Mutating a minibinder against a Phaseoleae O-methyltransferase domain

Let's begin with the surface the binder covers. It takes in several helices, including the one at the start of the chain, along with nearby strands and loops, and it mixes oily side chains with a few polar and charged ones. It belongs to our target, an O-methyltransferase domain-containing protein from Phaseoleae.

Here is the target: MASDSQMVNLALRDCNLVFEGLESIVDVGGGTGATAKIISDAFPHLKFIVFDRPQVVGNLPGTNTLTYVGGDMFKSIPEADAVILKWILHNWTDKDCIKILENCKEAISSNGKRGKVILIDIVINEKQDEHEFTNLKQLMNVNMACVNGKERSEEEWKKLFMEAGFKDYKITNLTGLLSLVEIYP

And here is the 66-residue starting binder: SSEMEKMNLPEAKGLKMFYALMLDTMEDMPGADSPEMQAMMAEFRRMKKMSEKAIPARKKKDAANQ

A model of the two together, with the target as the first chain:
């Protein structure tokens, strides 16, 4: 019990630093804003744009710190200090992911400030994953192929980031299943 | 767990936030009702609760309790 708790928590202790220095965030594909609301509870100074298709967000009321914006992530993404992609890219082909990431790069590059993309998704690592997570990740990858998506290894993710013009990234393994990736232009 | 007891407030809020995000994501995953996923989600709920205990109940505390 104690050793399991210690192993789980150490990688996440610095997770508050992911949002340090940020003032604005675009939650791409954010639906009704669950992600934005969870993060705003911890960091109430952040201004959010929840960005999704007009049919998803068109009638949703915003708040003082959370605005809903309808649009198409393949055309443009609203400007912000950071873009969050939670459980989005695994739905899309490599070509589509690169286009989305290119648009994220434009969105975070305004005013000459270095921004970042915050990706939350599966990162397959067969050498370092516990056996049970490896099997689950591969099963999820087969399921994604039925809809032209895929689950990706770190090497596959890195190729997408670099092709989209990003220069660096940092992976934090949240659970052995989900990872948080900070991607820097 | 002794490292959890030493967390400062920003660390505790950040940890609570990330467990909440992970639980929100995992509830929508294929196979969420499998024994492995349910065990992992239960552990994350426990960890989220531990993180919450490190955050003072300041919203209701207000000046009335001081």
């Amino acid at each position: 019990m104690a050793s399991d708790s210690q192993m789980v928590n150490l990688a996440l202790r610095d997770c508050n630093l992911v949002f340090e220095g940020l003032e604005s965030i675009v939650d791409v594909g954010g639906g009704t804003g669950a992600t934005a609301k969870i993060i705003s509870d911890a960091f109430p100074h952040l201004k959010f744009i929840v960005f999704d298709r007009p049919q998803v967000v068109g009638n949703l009321p915003g708040t003082n710190t959370l605005t809903y914006v309808g649009g198409d992530m393949f055309k443009s993404i609203p400007e912000a200090d950071a873009v969050i992609l939670k459980w989005i890219l695994h739905n899309w082909t490599d070509k589509d992911c690169i286009k989305i990431l290119e648009n994220c790069k434009e969105a975070i590059s305004s005013n000459g400030k270095r921004g970042k993309v915050i990706l939350i998704d599966i990162v397959i690592n067969e050498k370092q994953d516990e056996h049970e997570f490896t099997n689950l990740k591969q099963l999820m990858n087969v399921n994604m192929a039925c809809v032209n998506g895929k689950e990706r290894s770190e090497e596959e993710w890195k190729k997408l980031f670099m092709e989209a013009g990003f220069k660096d990234y940092k992976i934090t393994n949240l659970t052995g299943l989900l990872s948080l990736v900070e991607i820097y232009p | 767990s002794s490292e959890m007891e030493k967390m400062n407030l920003p660390e505790a809020k950040g940890l609570k936030m990330f467990y909440a995000l992970m639980l929100d994501t995992m509830e929508d995953m294929p196979g969420a009702d499998s024994p492995e996923m349910q065990a992992m989600m239960a552990e994350f709920r426990r960890m989220k609760k531990m993180s919450e205990k490190a955050i003072p109940a300041r919203k209701k505390k207000d000046a009335a309790n001081q």

Every structure and binding outcome we discuss comes from a computer prediction, not a measurement. Mutations are always in the binder, and each step builds on the best design so far. The starting binder has no reliable placement on the target, and comparisons are tentative wherever that holds for both designs.

Step 1. M22R+M40F likely makes the binder looser than the starting design. A flexible, oily methionine becomes charged in helix 2, and another becomes aromatic in helix 3. Neither design docks convincingly, so contacts cannot tell us why.

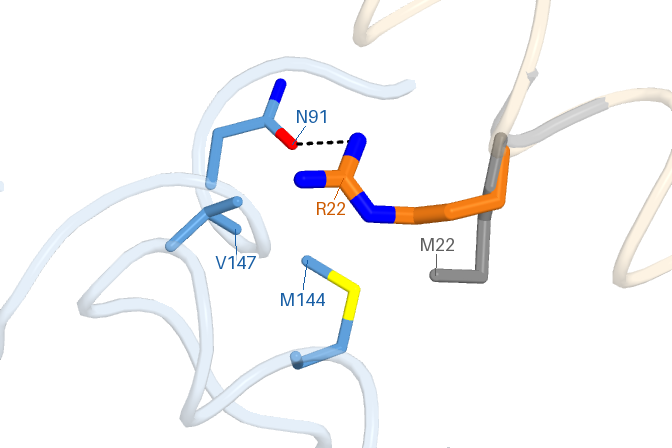
M22R near target N91, M144 and V147, with the old binder overlaid on the new pose; in close-ups the old side chain is gray, the new one orange and target residues blue. In every panel, a dashed line is a polar contact in that particular model; the text counts only contacts that most of the models share.

Step 2. The R46A form is predicted to perform on a par with the starting design. Removing this long, positive side chain from helix 3 leaves the placement just as uncertain.

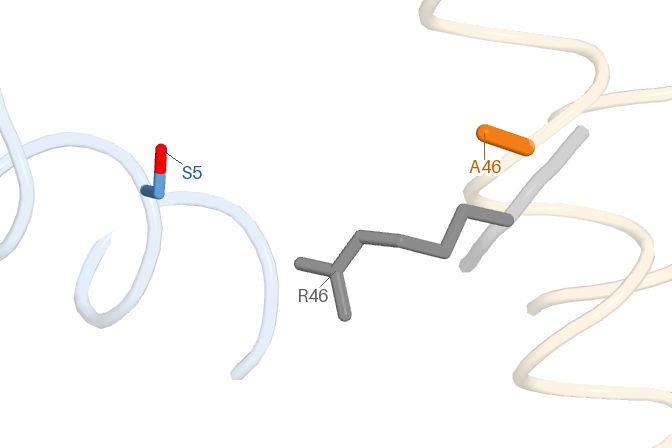
R46A with target S5.

Step 3. With M17W, the modelled interaction keeps roughly its strength. Helix 2 gains a large aromatic ring, but there are still no dependable contacts to interpret.

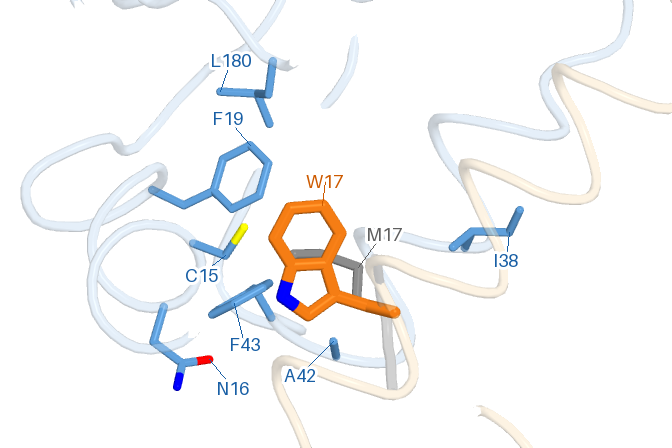
M17W among target residues including F19, I38, A42 and F43.

Step 4. Carrying L21N+E43D, the binder is expected to attach less firmly. An oily position in helix 2 turns polar and an acid in helix 3 gets shorter. The pose remains unsettled, and either could be responsible.

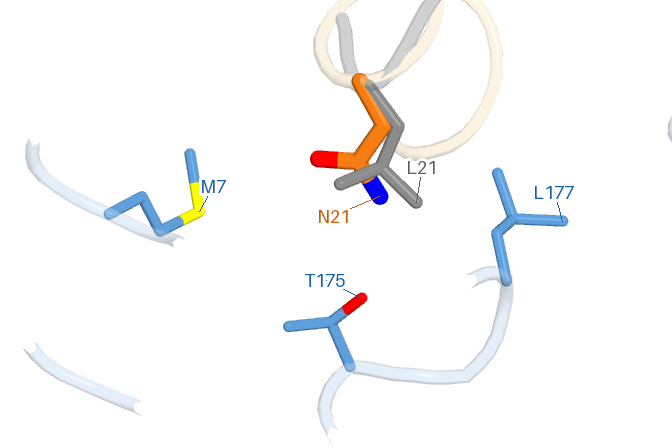
L21N near target M7, T175 and L177, with the old binder overlaid on the new pose.

Step 5. E3N+L21H likely gives a looser binder. Helix 1 loses a charge, and again there is no trustworthy pose. Both polar replacements of binder L21 hint that it should stay oily, though neither comes alone.

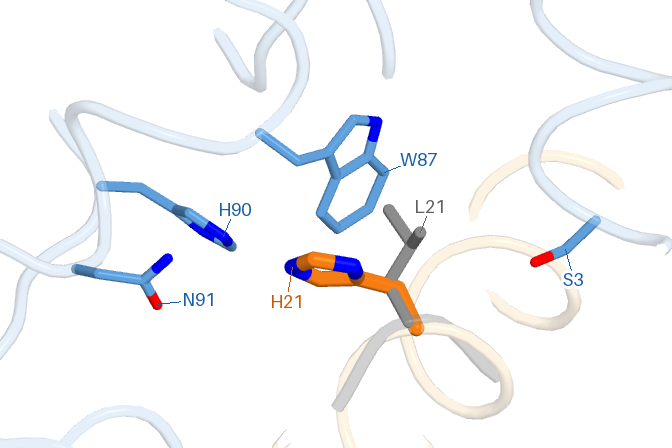
L21H near target W87, H90 and N91, with the old binder overlaid on the new pose.

Step 6. The F18S form is predicted to perform worse. Serine strips a large hydrophobic ring from helix 2, which may cost packing, but the docking is too uncertain to show where.

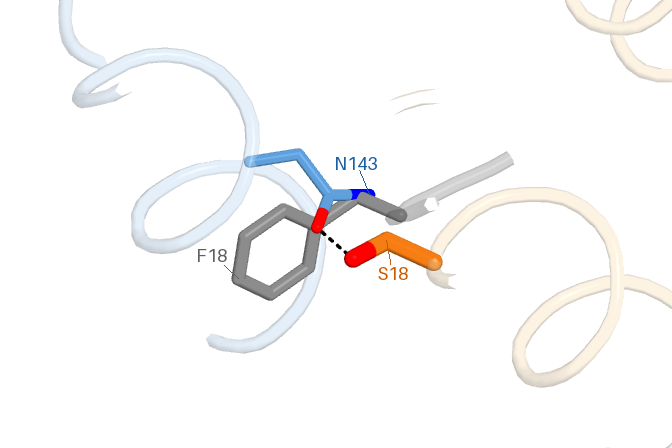
F18S near target N143, with the old binder overlaid on the new pose.

Step 7. With K16Y+T25V, the computed interaction loses strength. Both mutations make helix 2 less polar, yet no clear pose emerges to explain the loss. We still hold the starting design.

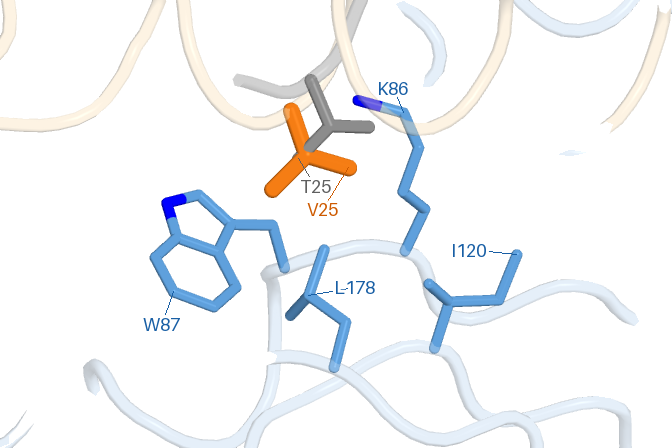
T25V with target K86, W87, I120 and L178.

Step 8. Carrying G14Y+T25I, the binder is expected to attach more firmly, and we now have a pose we can read. Binder Y14 rests against target N16, A42 and F43. Further along helix 2, binder I25 nestles among target K86, W87, I120 and L178, with a backbone hydrogen bond to W87. Larger side chains plausibly help seat the helix on these largely hydrophobic patches, and replacing glycine may also steady it. We cannot divide the credit, and both mutations go forward.

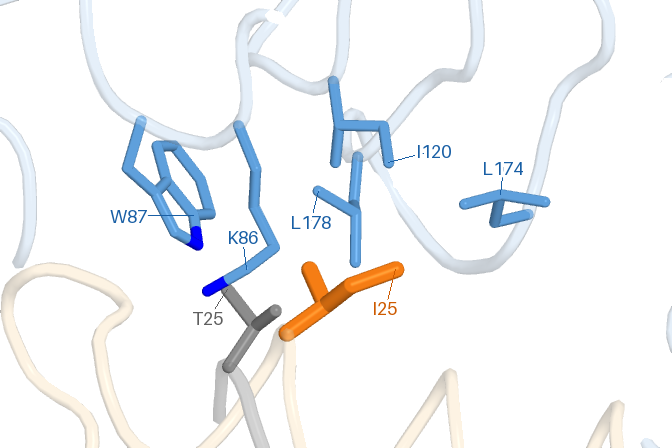
T25I with target K86, W87, I120, L174 and L178.

Step 9. Y19F+M37L likely makes the binder tighter than the best design so far. Binder Y19 lay against target V8, whereas F19 only grazes target M7. In helix 3, binder M37 had no lasting partner, and L37 just brushes target L136. The fuller contacts appear elsewhere: binder E11 meets target L12, and binder F18 meets target M7 and L10. Perhaps helix 2 sits better against the target's first helix. We keep both mutations.

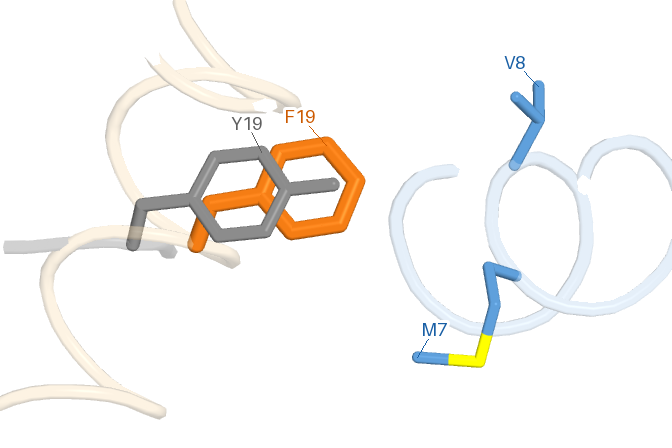
Y19F with target M7 and V8.

Step 10. The Y14I+I25T form is predicted to perform on a par with the best design so far. Binder I14 touches target L12 and N16, giving up A42 and F43. Binder T25 loses target I120 but keeps K86, W87, L178 and the backbone hydrogen bond. Other contacts trade off, with binder D24 losing its hydrogen bond to target T35 and binder F44 reaching target T175. So neither Y14 nor I25 looks indispensable here, though both stay.

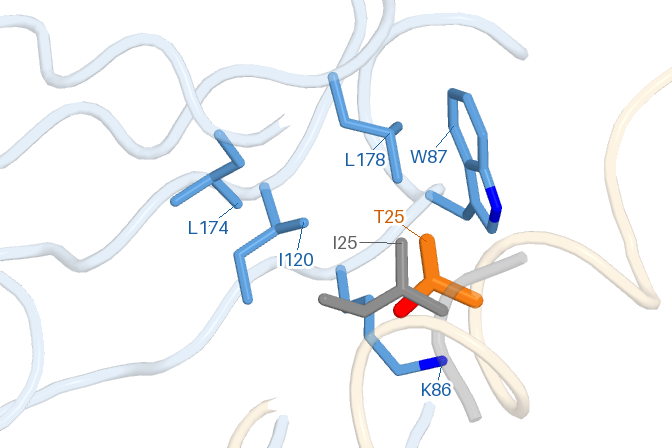
I25T with target K86, W87, I120, L174 and L178.

Step 11. With L15E+M17A, the modelled interaction loses a great deal of strength. Binder L15 covered target V8 and L12, while binder M17 filled a hydrophobic pocket of target F19, I38, I39, A42 and F43. Now the binder has no reliable placement at all. A charge facing oily residues and a mostly emptied pocket are both plausible causes.

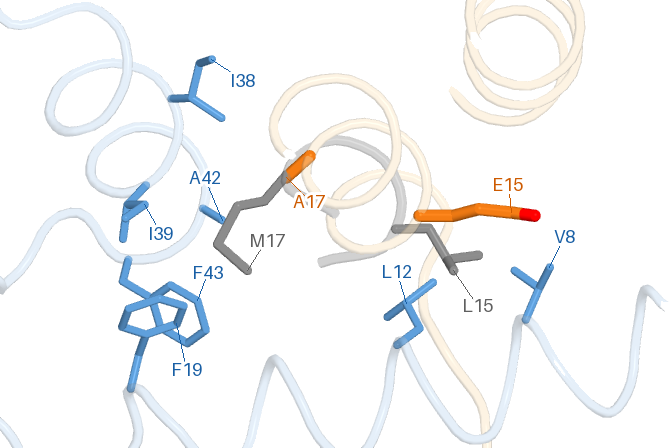
L15E+M17A with target V8, L12, F19, I38, I39, A42 and F43.

Step 12. Carrying K16M+F18W, the binder is expected to attach far less firmly. Binder position 16 has no regular partner either way. Binder F18 fitted against target M7, L10, A11 and C15; W18 instead meets L12, C15, V18, F19 and L180 and hydrogen-bonds to N16. The pose shifts, and binder L15 loses target V8. The larger ring may push the helix out of place, so new contacts need not mean a better fit.

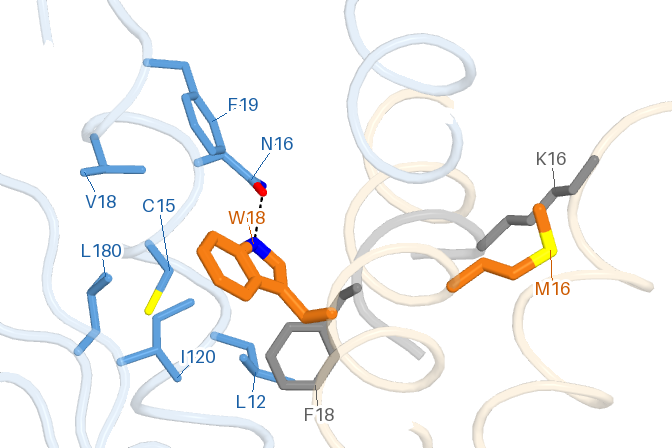
K16M+F18W with target residues including L12, C15, N16, V18, F19 and L180.

Step 13. A12L likely makes the binder much tighter, and we carry it forward. Notice that neither alanine nor leucine here, in helix 2, holds a contact with the target. Nearby, binder M7 gains target V8 and L12, and binder Y14 gains target A11, while a few contacts drop away, including binder E11 with target L12. Leucine may organize the binder's own packing and bring its M7 loop into place, but the contacts do not establish that.

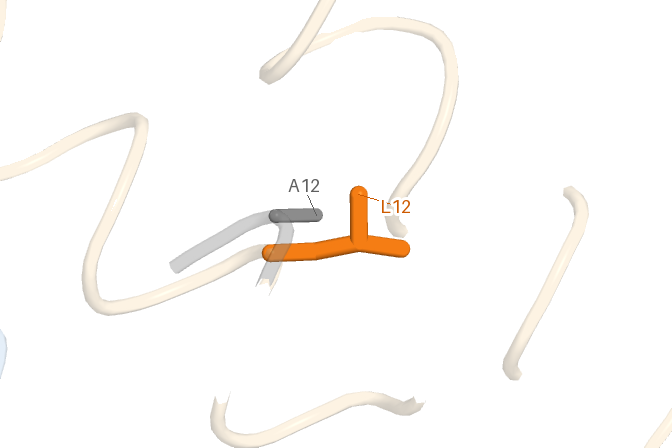
A12L, with no target residue close enough to be drawn.

Step 14. The E3L+M29L form is predicted to perform far worse than the best design so far. Binder E3 hydrogen-bonded to target S5, which leucine's side chain cannot do; it leans on target D4 and V8 instead. In the loop after helix 2, binder M29 spanned target W87 and L178, but the shorter, branched leucine reaches only W87. Binder P30 also loses target W87 and H90, and binder L21 loses target I39. Both ends of the interface seem to suffer.

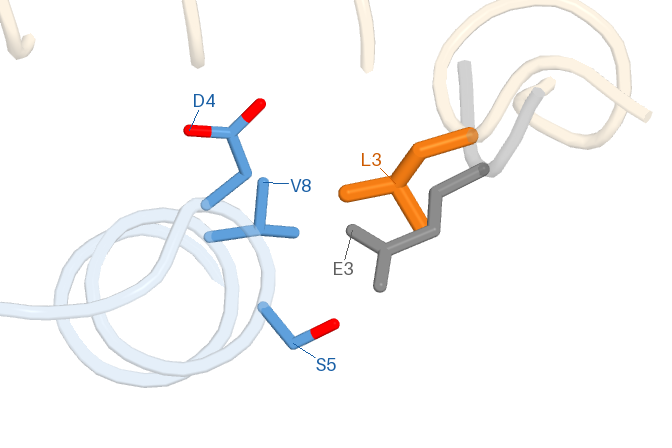
E3L with target D4, S5 and V8, with the old binder overlaid on the new pose.

Step 15. With Y14Q+L15I, the computed interaction loses strength. Binder Y14 lay across target A11, L12, N16 and F43 and hydrogen-bonded to the backbone of C15. Glutamine bonds to the backbone of target A11 and L12 instead and no longer reaches F43. Binder I15 keeps leucine's partners, target V8 and L12, while binder E3 loses its bond to target S5. Since I14 was tolerated without F43, the cost may lie in glutamine's polarity or in how isoleucine fits at 15.

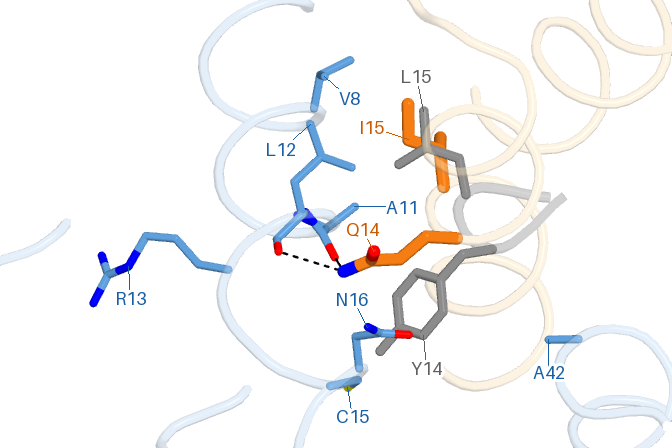
Y14Q+L15I with target residues including V8, A11, L12, C15 and N16.

The best design overall is the one from step 13, carrying A12L+G14Y+Y19F+T25I+M37L. It has a confidently modelled interface and is predicted to bind far better than the start.

Here is its sequence: SSEMEKMNLPELKYLKMFFALMLDIMEDMPGADSPELQAMMAEFRRMKKMSEKAIPARKKKDAANQ

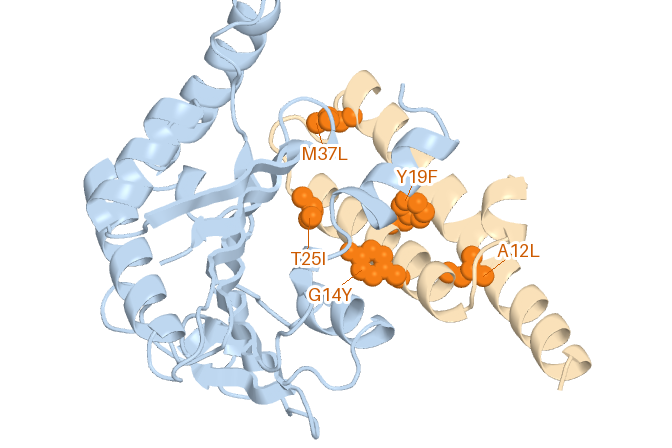
The final complex, with the target pale blue, the binder pale orange and side chains that differ from the start as orange spheres.

So what does this target want? The predictions favor a hydrophobic face on binder helix 2: tyrosine or perhaps isoleucine at 14, leucine at 15 over target V8 and L12, methionine at 17 in the pocket around target F19 and I38, phenylalanine at 18, and leucine at 21. Isoleucine or threonine at 25 sits against target W87, followed by M29 and P30 in the binder's loop. The clearest single gain is leucine at binder position 12, apparently acting indirectly.

Around that core, the modelled binder uses E3 to hydrogen-bond to target S5, D24 and D28 to form salt bridges with target K86, and R46 to form one with target D4. Binder M40, F44 and M47 add oily contacts from helix 3.

The predictions argue against serine at binder position 18. With the caution that these come from paired mutations, they also discourage tryptophan there, polar residues at 14, 15 or 21, alanine at 17, and leucine at 3 or 29.